A patch that mixes lysines and arginine with acidic side chains and exposed loop backbone is awkward to bind: polar groups that give up water need new partners, and a charge that suits one spot may be repelled at the next. The site here is such a patch, on a DeoR/GlpR family DNA-binding transcription regulator from Bacillaceae (possibly one domain of it). The binder is a 114-residue nanobody. All structures and binding effects are computed, not measured.

Target: MGNAEQNSECQELQLWNNGKQCEEVLAAFNIDIAFITVNALSYEHGLTDFRVHEVGVIKTILSRTKYKVVVADSSKFETSSYINICSLKDIDLIVTDNSIPSHIAEKYNNHNIRVLFQSEGTR

Starting nanobody: QVQLVESGGGLVQAEGSLRLSCLVSGDTFGYNNVGWYRQAPGKQREFVARIRGNGRIDYADSVRGRFTISKDNSKKTLYLQMGSLQPEDTAVYYCRLASLDDYWGQGTQVTVSS

The predicted pose of the binder on its target:
């Protein structure tokens, strides 16, 4: 799953990090739902990234967003990087692919961290 | 610029009730996750209850049914109504705002005597 297309007014925002000027523009917005990507995520360390400018922009988006969604492929789970963004428990939903190990998905859901992955419904 | 001030702690007998308040100053109250944590002597700080920016409420299993979290946006105040208190609920209770950074209050002591 990739970024969702904007279908309504300025209340939904898809972002790629571009540093401090992007933070200032975004801080003027109220966002109903955002889909963000990060470099790494884990139960113990939360959302993390190594890109300093992207971390600042991501934090700003999250502070202005009512419903906070993280999109990450399964390979990013239980990995970590240098800069903390936030706890996974502060995210409303994590969306991933169907390669996520079941024990990781179960652990997250048992600890109030909602994870959704697309099940193959055919065949 | 963000400040959190807890109040309402104190000494209460078992099965009693107590209401905690947390006054939050700042512009981002309504979309940020806000909640309560507690730390008992000799234990790690633990989650108690949270109201998410989308309005969903989460409770720790140990308090579900006994505690009620609520907020008043016009007063920028978060509340925790604690009922059926037991000695195991004795702890310092902290208010938390998950904004650009984590903001924590200084804590308020709740002591439940048996």
């Amino acid at each position: 799953m990739g970024n969702a297309e904007q279908n309504s007014e300025c209340q939904e925002l898809q972002l790629w990090n571009n540093g401090k000027q992007c933070e200032e523009v975004l801080a003027a917005f109220n966002i109903d739902i955002a889909f963000i990507t990060v470099n790494a995520l884990s139960y113990e360390h939360g959302l993390t990234d190594f890109r300093v400018h992207e971390v600042g922009v991501i934090k700003t988006i999250l502070s202005r967003t009512k419903y906070k969604v993280v999109v990450a492929d399964s390979s990013k789970f239980e990995t970590s990087s240098y800069i903390n963004i936030c706890s996974l428990k502060d995210i409303d939903l994590i969306v991933t692919d169907n390669s996520i190990p079941s024990h990781i998905a179960e652990k997250y859901n048992n600890h109030n961290i909602r994870v959704l992955f697309q099940s193959e419904g055919t065949r | 610029q963000v400040q959190l001030v807890e109040s309402g702690g104190g000494l209460v007998q078992a099965e009693g009730s107590l209401r905690l308040s947390c006054l939050v100053s700042g512009d981002t109250f309504g979309y940020n996750n806000v909640g309560w944590y507690r730390q008992a002597p000799g234990k790690q700080r633990e989650f108690v209850a949270r109201i998410r920016g989308n309005g969903r409420i989460d409770y720790a299993d140990s308090v579900r049914g006994r505690f009620t979290i609520s907020k008043d946006n016009s007063k920028k105040t978060l509340y925790l109504q604690m009922g059926s208190l037991q000695p195991e609920d004795t702890a310092v209770y902290y208010c938390r705002l998950a904004s650009l950074d984590d903001y924590w209050g200084q804590g308020t002591q709740v002591t439940v005597s048996s």

Numbering is sequential along each chain, not by an antibody scheme. Each step makes substitutions in the binder's parent sequence, the best design so far, and is compared with it.

## Step 1: N33->E

N33 in CDR1 hydrogen-bonds to the backbone of target D90. In the N33->E variant, predicted recognition of the target is far poorer than in the parent sequence. No reliable pose emerges. Glutamate probably suffers from losing the amide donor and bringing negative charge near an aspartate.

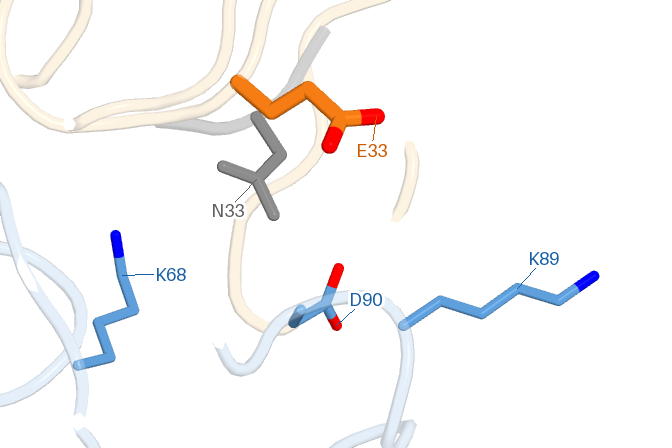
N33->E near target K68, K89 and D90, with the old side chain gray, the new one orange and target residues blue. Throughout, dashed lines are the polar contacts of just the one model drawn; the discussion ignores those that don't recur across predictions.

## Step 2: R52->K and G53->N

In CDR2, R52 hydrogen-bonds to the target's K89 and I91 backbone and forms a salt bridge with D92, while G53 grazes K66. Predicted binding with this pair worsens sharply, and the placement is uncertain. Lysine keeps the charge but may not reach as many acceptors as arginine; asparagine could also be responsible.

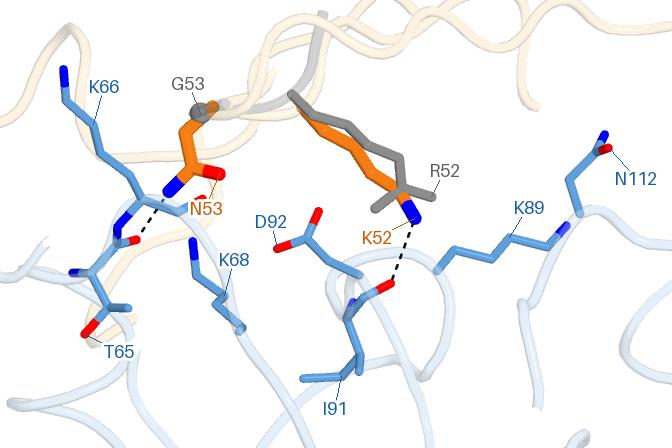
R52->K and G53->N near target K66, K89, I91 and D92.

## Step 3: Y31->R and R52->K

Y31 in CDR1 rests against target N30, T65 and K66, and its backbone hydrogen-bonds to K68. R52 holds the K89–D92 stretch. Introduced together, these substitutions give a severely compromised predicted affinity, with no dependable pose. Arginine near target lysines may add repulsion to any cost of shortening R52.

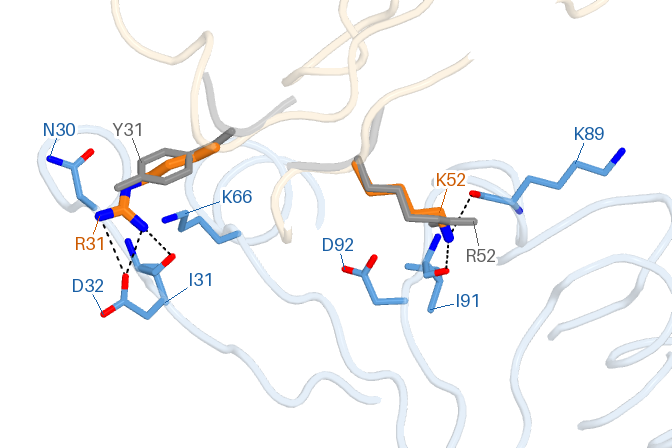
Y31->R and R52->K near target N30, K66 and D92.

## Step 4: N33->Q and D101->F

N33 bonds to the target's D90 backbone, and D101 in CDR3 pairs with target K59. Bearing both substitutions, the binder is predicted to bind far less strongly and finds no settled position. Glutamine may be too long for the backbone bond, but a salt bridge disappears too.

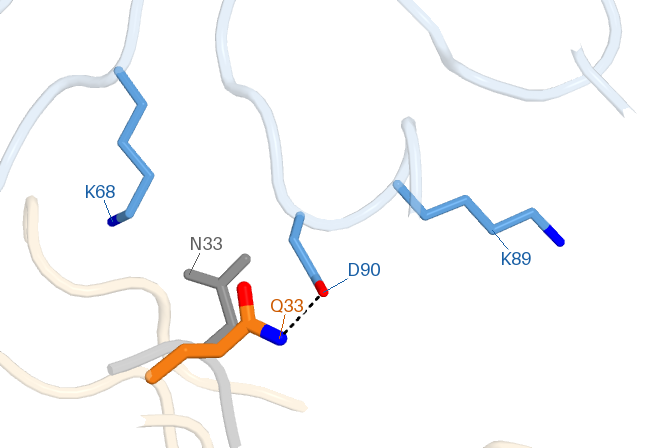
N33->Q near target K68, K89 and D90.

## Step 5: Y31->N and R52->I

Y31 covers target N30, T65 and K66, and R52 reaches K89, I91 and D92. This variant's predicted affinity sinks far below that of the parent sequence. The complex is poorly defined. Isoleucine's side chain cannot supply arginine's polar bonds, and asparagine offers less packing surface than tyrosine.

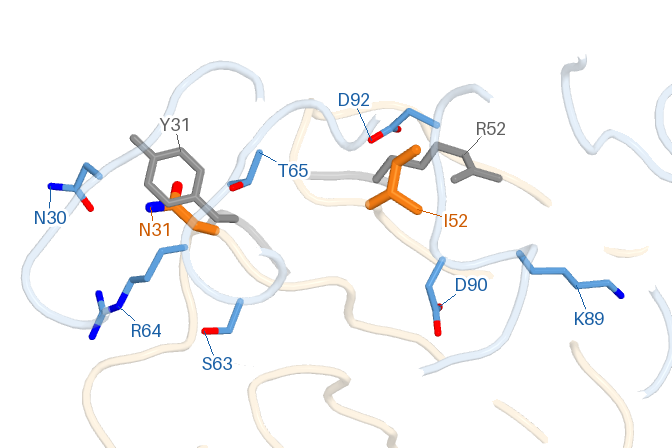
Y31->N and R52->I near target N30, T65 and D92.

## Step 6: N33->L and D102->I

N33 bonds to the target's D90 backbone, while D102 in CDR3 lies near that residue's like charge. Predicted affinity for the target: greatly worsened. No trustworthy pose remains. Any relief from removing the repulsion may be outweighed by leucine's inability to replace the amide's hydrogen bond.

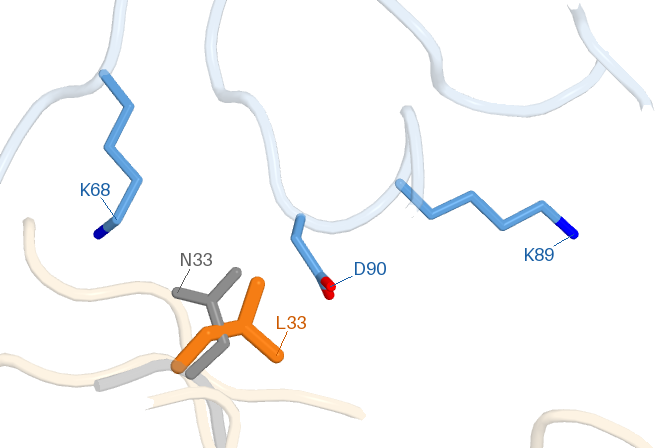
N33->L near target K68, K89 and D90.

## Step 7: G53->Q and R96->F

G53 brushes target K66, and R96 in CDR3 forms a salt bridge with target D90. In this variant, modelled recognition is much poorer than in the parent sequence, without a clear docking position. Phenylalanine cannot pair with D90, and glutamine may crowd the CDR2 turn.

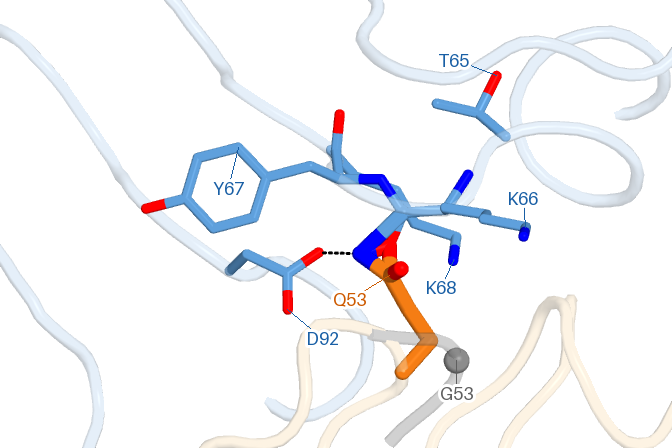
G53->Q near target K66, Y67 and D92.

## Step 8: N32->L and D58->L

Both binder residues make only glancing contacts, N32 with target S63 and D58 with target N112. Predicted binding with the two leucines worsens greatly, and no convincing pose forms. Such light contacts do not explain the loss.

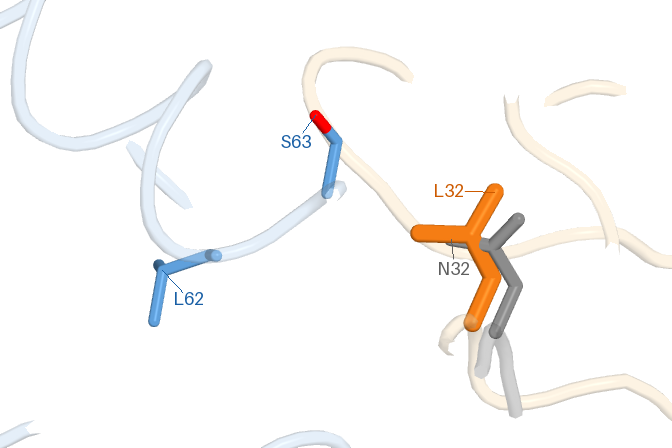
N32->L near target L62 and S63.

## Step 9: R52->Y and R96->K

These two arginines pair with target D92 and D90, respectively. Introduced into the binder, the substitutions give a badly compromised computed affinity and an unresolved placement. Tyrosine removes one positive charge and lysine shortens the reach of the other, plausibly loosening the hold on both aspartates.

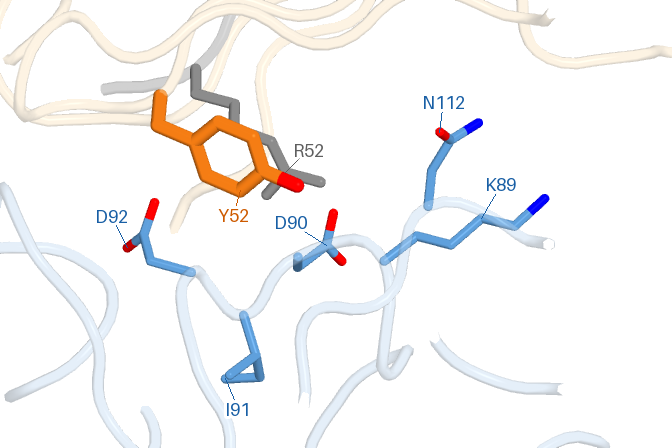
R52->Y near target K89, D90, I91 and D92.

## Step 10: R50->N and R96->K

R50 in CDR2 skims target K89 and D90, and R96 pairs with D90. Bearing these substitutions, the binder is expected to bind less strongly. K96 keeps the salt bridge, while N50 makes no lasting contact. The cost could come from lysine's different geometry or from less positive charge near D90.

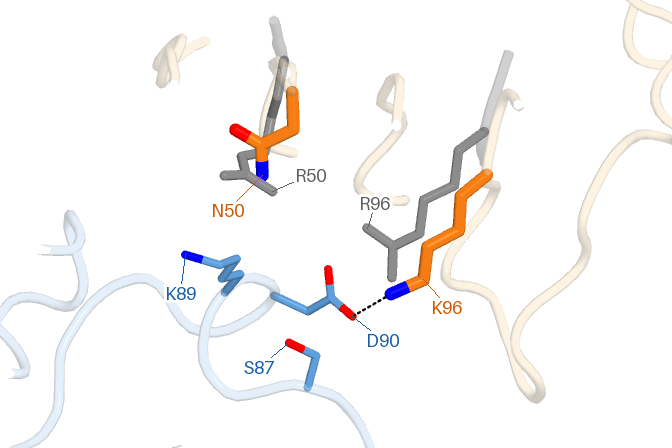
R96->K and R50->N near target S87, K89 and D90.

## Step 11: N32->Y

N32 in CDR1 only just meets target S63. The N32->Y variant's predicted affinity falls far below that of the parent sequence, with no reliable pose. This single substitution shows that a light contact can be sensitive. Asparagine may help shape the loop, or the ring may lack room.

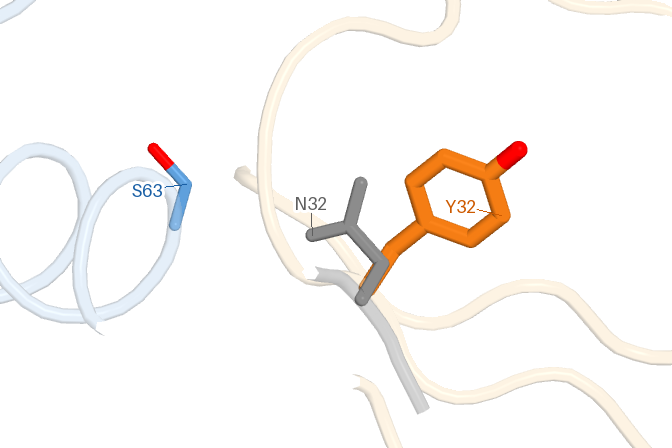
N32->Y near target S63.

## Step 12: G53->E and L100->I

G53 grazes target K66, and L100 in CDR3 lies against the target helix at K59, T60 and S63. Computed affinity for the target: much worsened. The pose is uncertain. Isoleucine's early branch may fit the helix poorly, or the turn may need glycine's flexibility.

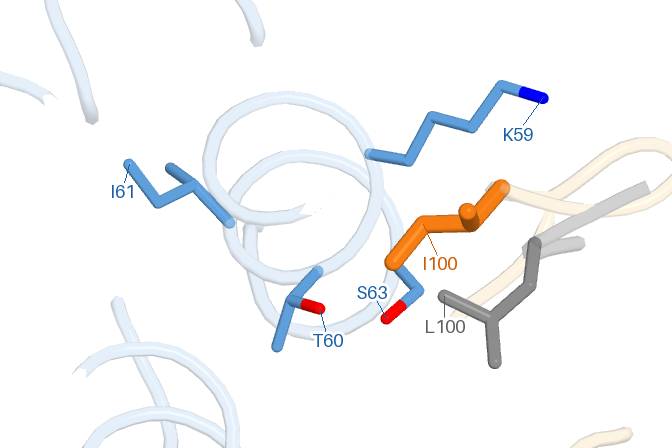
L100->I, laid onto the earlier design's pose, near target K59, T60 and S63.

## Step 13: L100->E and D102->H

L100 packs against target K59, T60 and S63, and D102 sits near target D90. In this variant, predicted recognition is far poorer than in the parent sequence, and no stable placement appears. Putting a carboxylate on a packing surface may be costly, though histidine's share is unknown.

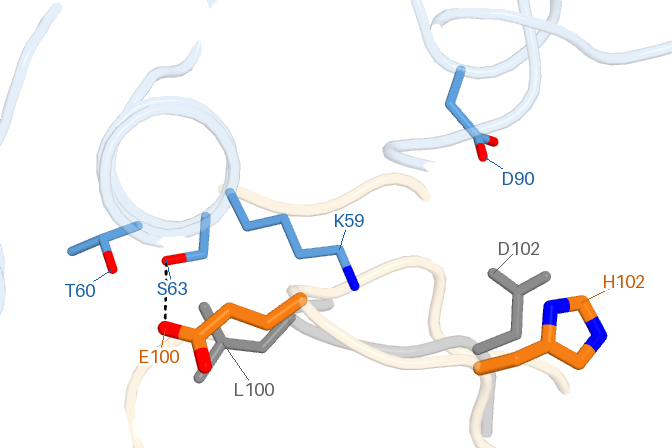
L100->E and D102->H near target K59, T60, S63 and D90.

## Step 14: N54->S and L100->M

N54 in CDR2 makes a backbone-to-backbone hydrogen bond with target K66, packs against K66 and Y67, and bonds to D92. L100 covers target K59, T60 and S63. Predicted binding with this pair improves.

S54 keeps both hydrogen bonds and the Y67 packing, M100 rests on K59 and T60, and binder Y31 gains a hydrogen bond to target N30. A smaller polar residue and a flexible hydrophobic one may seat more easily, although neither is tested alone. Both join the parent sequence.

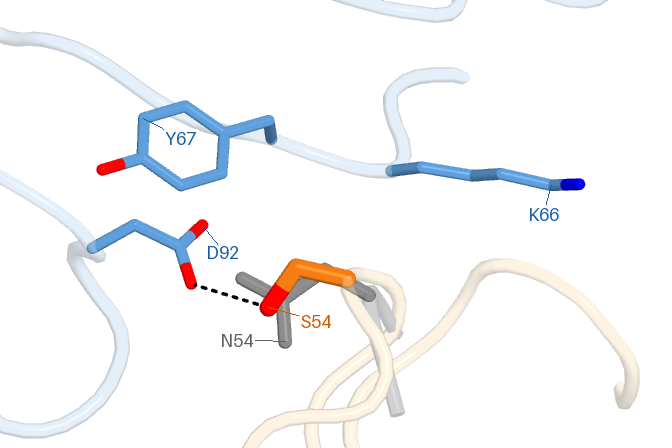
N54->S near target K66, Y67 and D92.

## Step 15: Y31->K and G53->D

Y31 now bonds to target N30 and packs against N30, R64 and K66, while G53 brushes K66. Introduced together, the substitutions give a heavily compromised predicted affinity, with no credible pose. Lysine would face a basic surface, and aspartate may strain the turn or repel target D92.

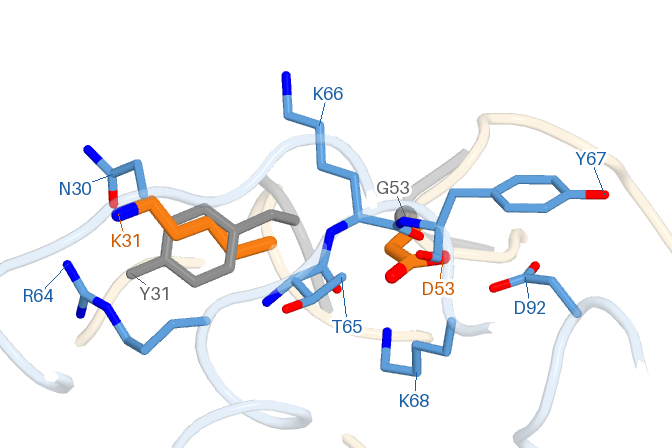
Y31->K and G53->D, laid onto the earlier design's pose, near target N30, R64, K66 and D92.

## Step 16: Y31->P and D101->Y

Y31 contacts target N30, R64 and K66, and D101 forms the salt bridge with target K59. Bearing both substitutions, the binder is predicted to bind more strongly.

P31 packs against R64 and K66, with a backbone hydrogen bond to target K68. Y101 hardly meets K59, but binder M100 gains a backbone hydrogen bond to it. Proline may stiffen CDR1 in a useful shape, though the credit cannot be divided. Neither the tyrosine ring at 31 nor the K59 salt bridge appears essential. Both substitutions are carried forward.

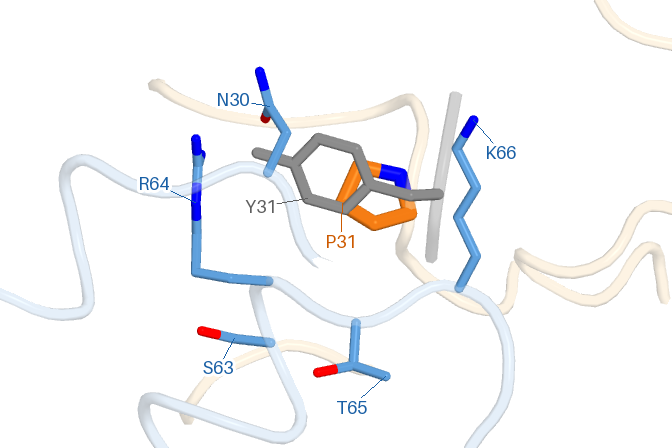
Y31->P near target N30, R64, T65 and K66.

## Step 17: R52->G

R52 bonds to the target's K89 and I91 backbone and pairs with D92. The R52->G variant's predicted affinity drops below that of the parent sequence.

G52 has no persistent contact. Binder N33 now packs against target D90, binder R56 leaves target R114 and bonds to the N112 backbone, and binder R50 approaches the like charge of target K89. These shifts apparently cannot replace arginine's network, so R52 stays.

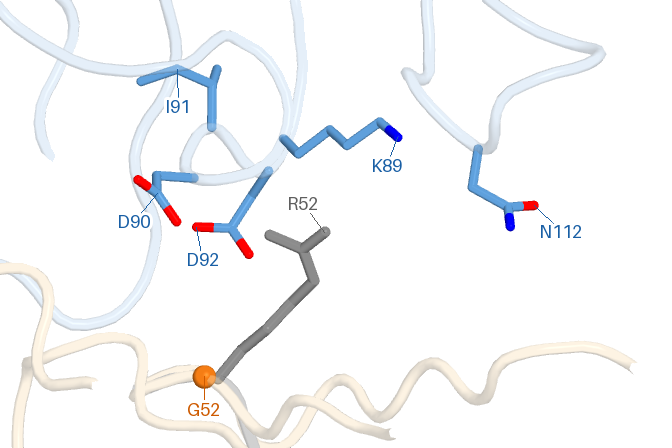
R52->G near target K89, I91, D92 and N112.

## Step 18: M100->Y

M100 packs against target K59, T60 and S63, and its backbone bonds to K59. Predicted affinity for the target: improved.

Y100 keeps the backbone bond, lies across target G56, K59 and T60, and adds a hydrogen bond to target E23. The ring probably fits the space that glycine leaves on the helix, while the hydroxyl reaches an acceptor that methionine cannot use. Y100 enters the parent sequence.

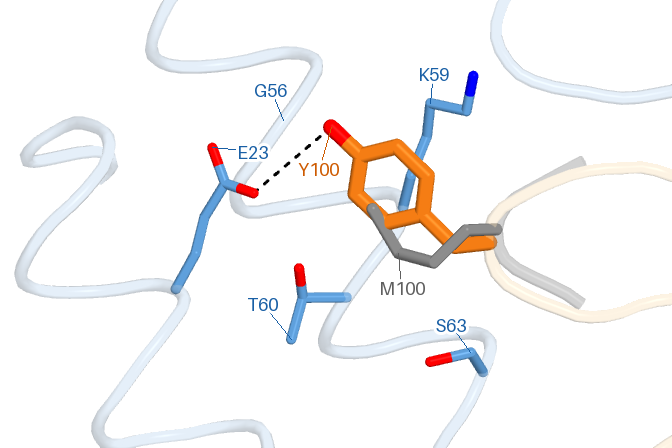
M100->Y near target E23, G56, K59 and T60.

## Step 19: N33->Q and Y100->L

N33 bonds to the target's D90 backbone, and Y100 engages target E23, G56, K59 and T60. In this variant, predicted recognition is far poorer than in the parent sequence.

Q33 bonds to D90, though no longer to its backbone, and L100 packs only against K59. Binder R50 gains a bond to the target's K89 backbone, but P31 loses its T65 packing and K68 bond. Changes at both ends of the interface probably unseat CDR1, and neither substitution is kept.

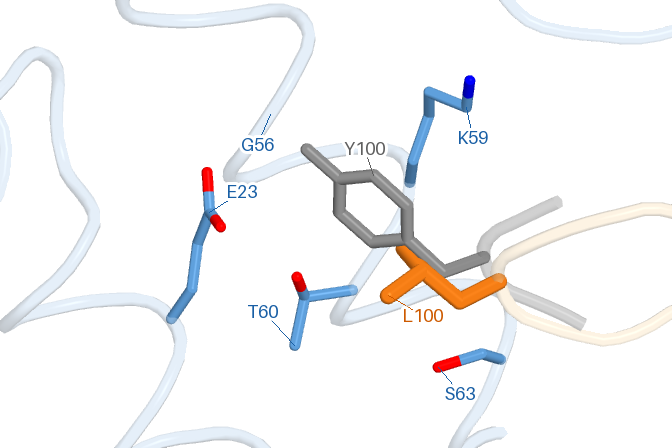
Y100->L near target E23, G56, K59 and T60.

## What the predictions favor

The best design comes from step 18 and carries Y31->P, N54->S, L100->Y and D101->Y. Its modelled interface is confident, and its predicted binding is far better than the starting nanobody's.

Final nanobody: QVQLVESGGGLVQAEGSLRLSCLVSGDTFGPNNVGWYRQAPGKQREFVARIRGSGRIDYADSVRGRFTISKDNSKKTLYLQMGSLQPEDTAVYYCRLASYYDYWGQGTQVTVSS

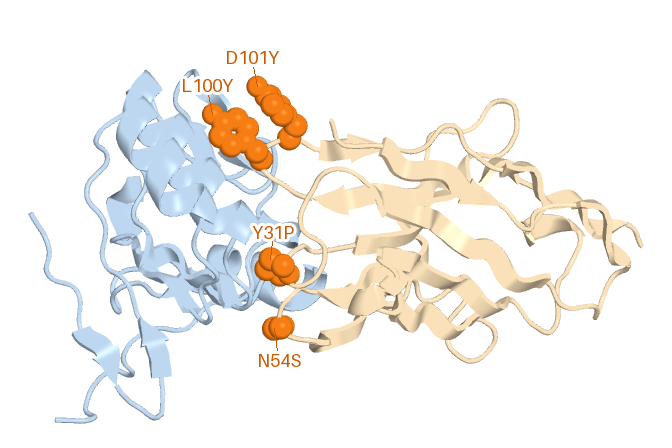
The final complex, with the target pale blue, the binder pale orange and side chains that differ from the start as orange spheres.

At the target's K89–D92 stretch, the predictions favor hydrogen-bond donors and positive charge: the binder's short N33 amide for the D90 backbone, R52 for the K89 and I91 backbone, and R96 for a salt bridge with D90. Along target S63–K68, they favor compact residues. Binder P31 packs against R64, T65 and K66, N32 bonds to the S63 backbone, and S54 bonds to the K66 backbone and to D92. On the helix, they favor tyrosine at binder position 100, covering target G56, K59 and T60 while reaching E23.

Single substitutions argue against acid at binder position 33, a large ring at 32 and removing the arginine at 52. Paired substitutions suggest, less firmly, keeping G53 and avoiding positive charge at 31 or negative charge at 100. Simple charge matching is an incomplete guide, since the best design gives up the K59 salt bridge and still tolerates binder D102 near target D90.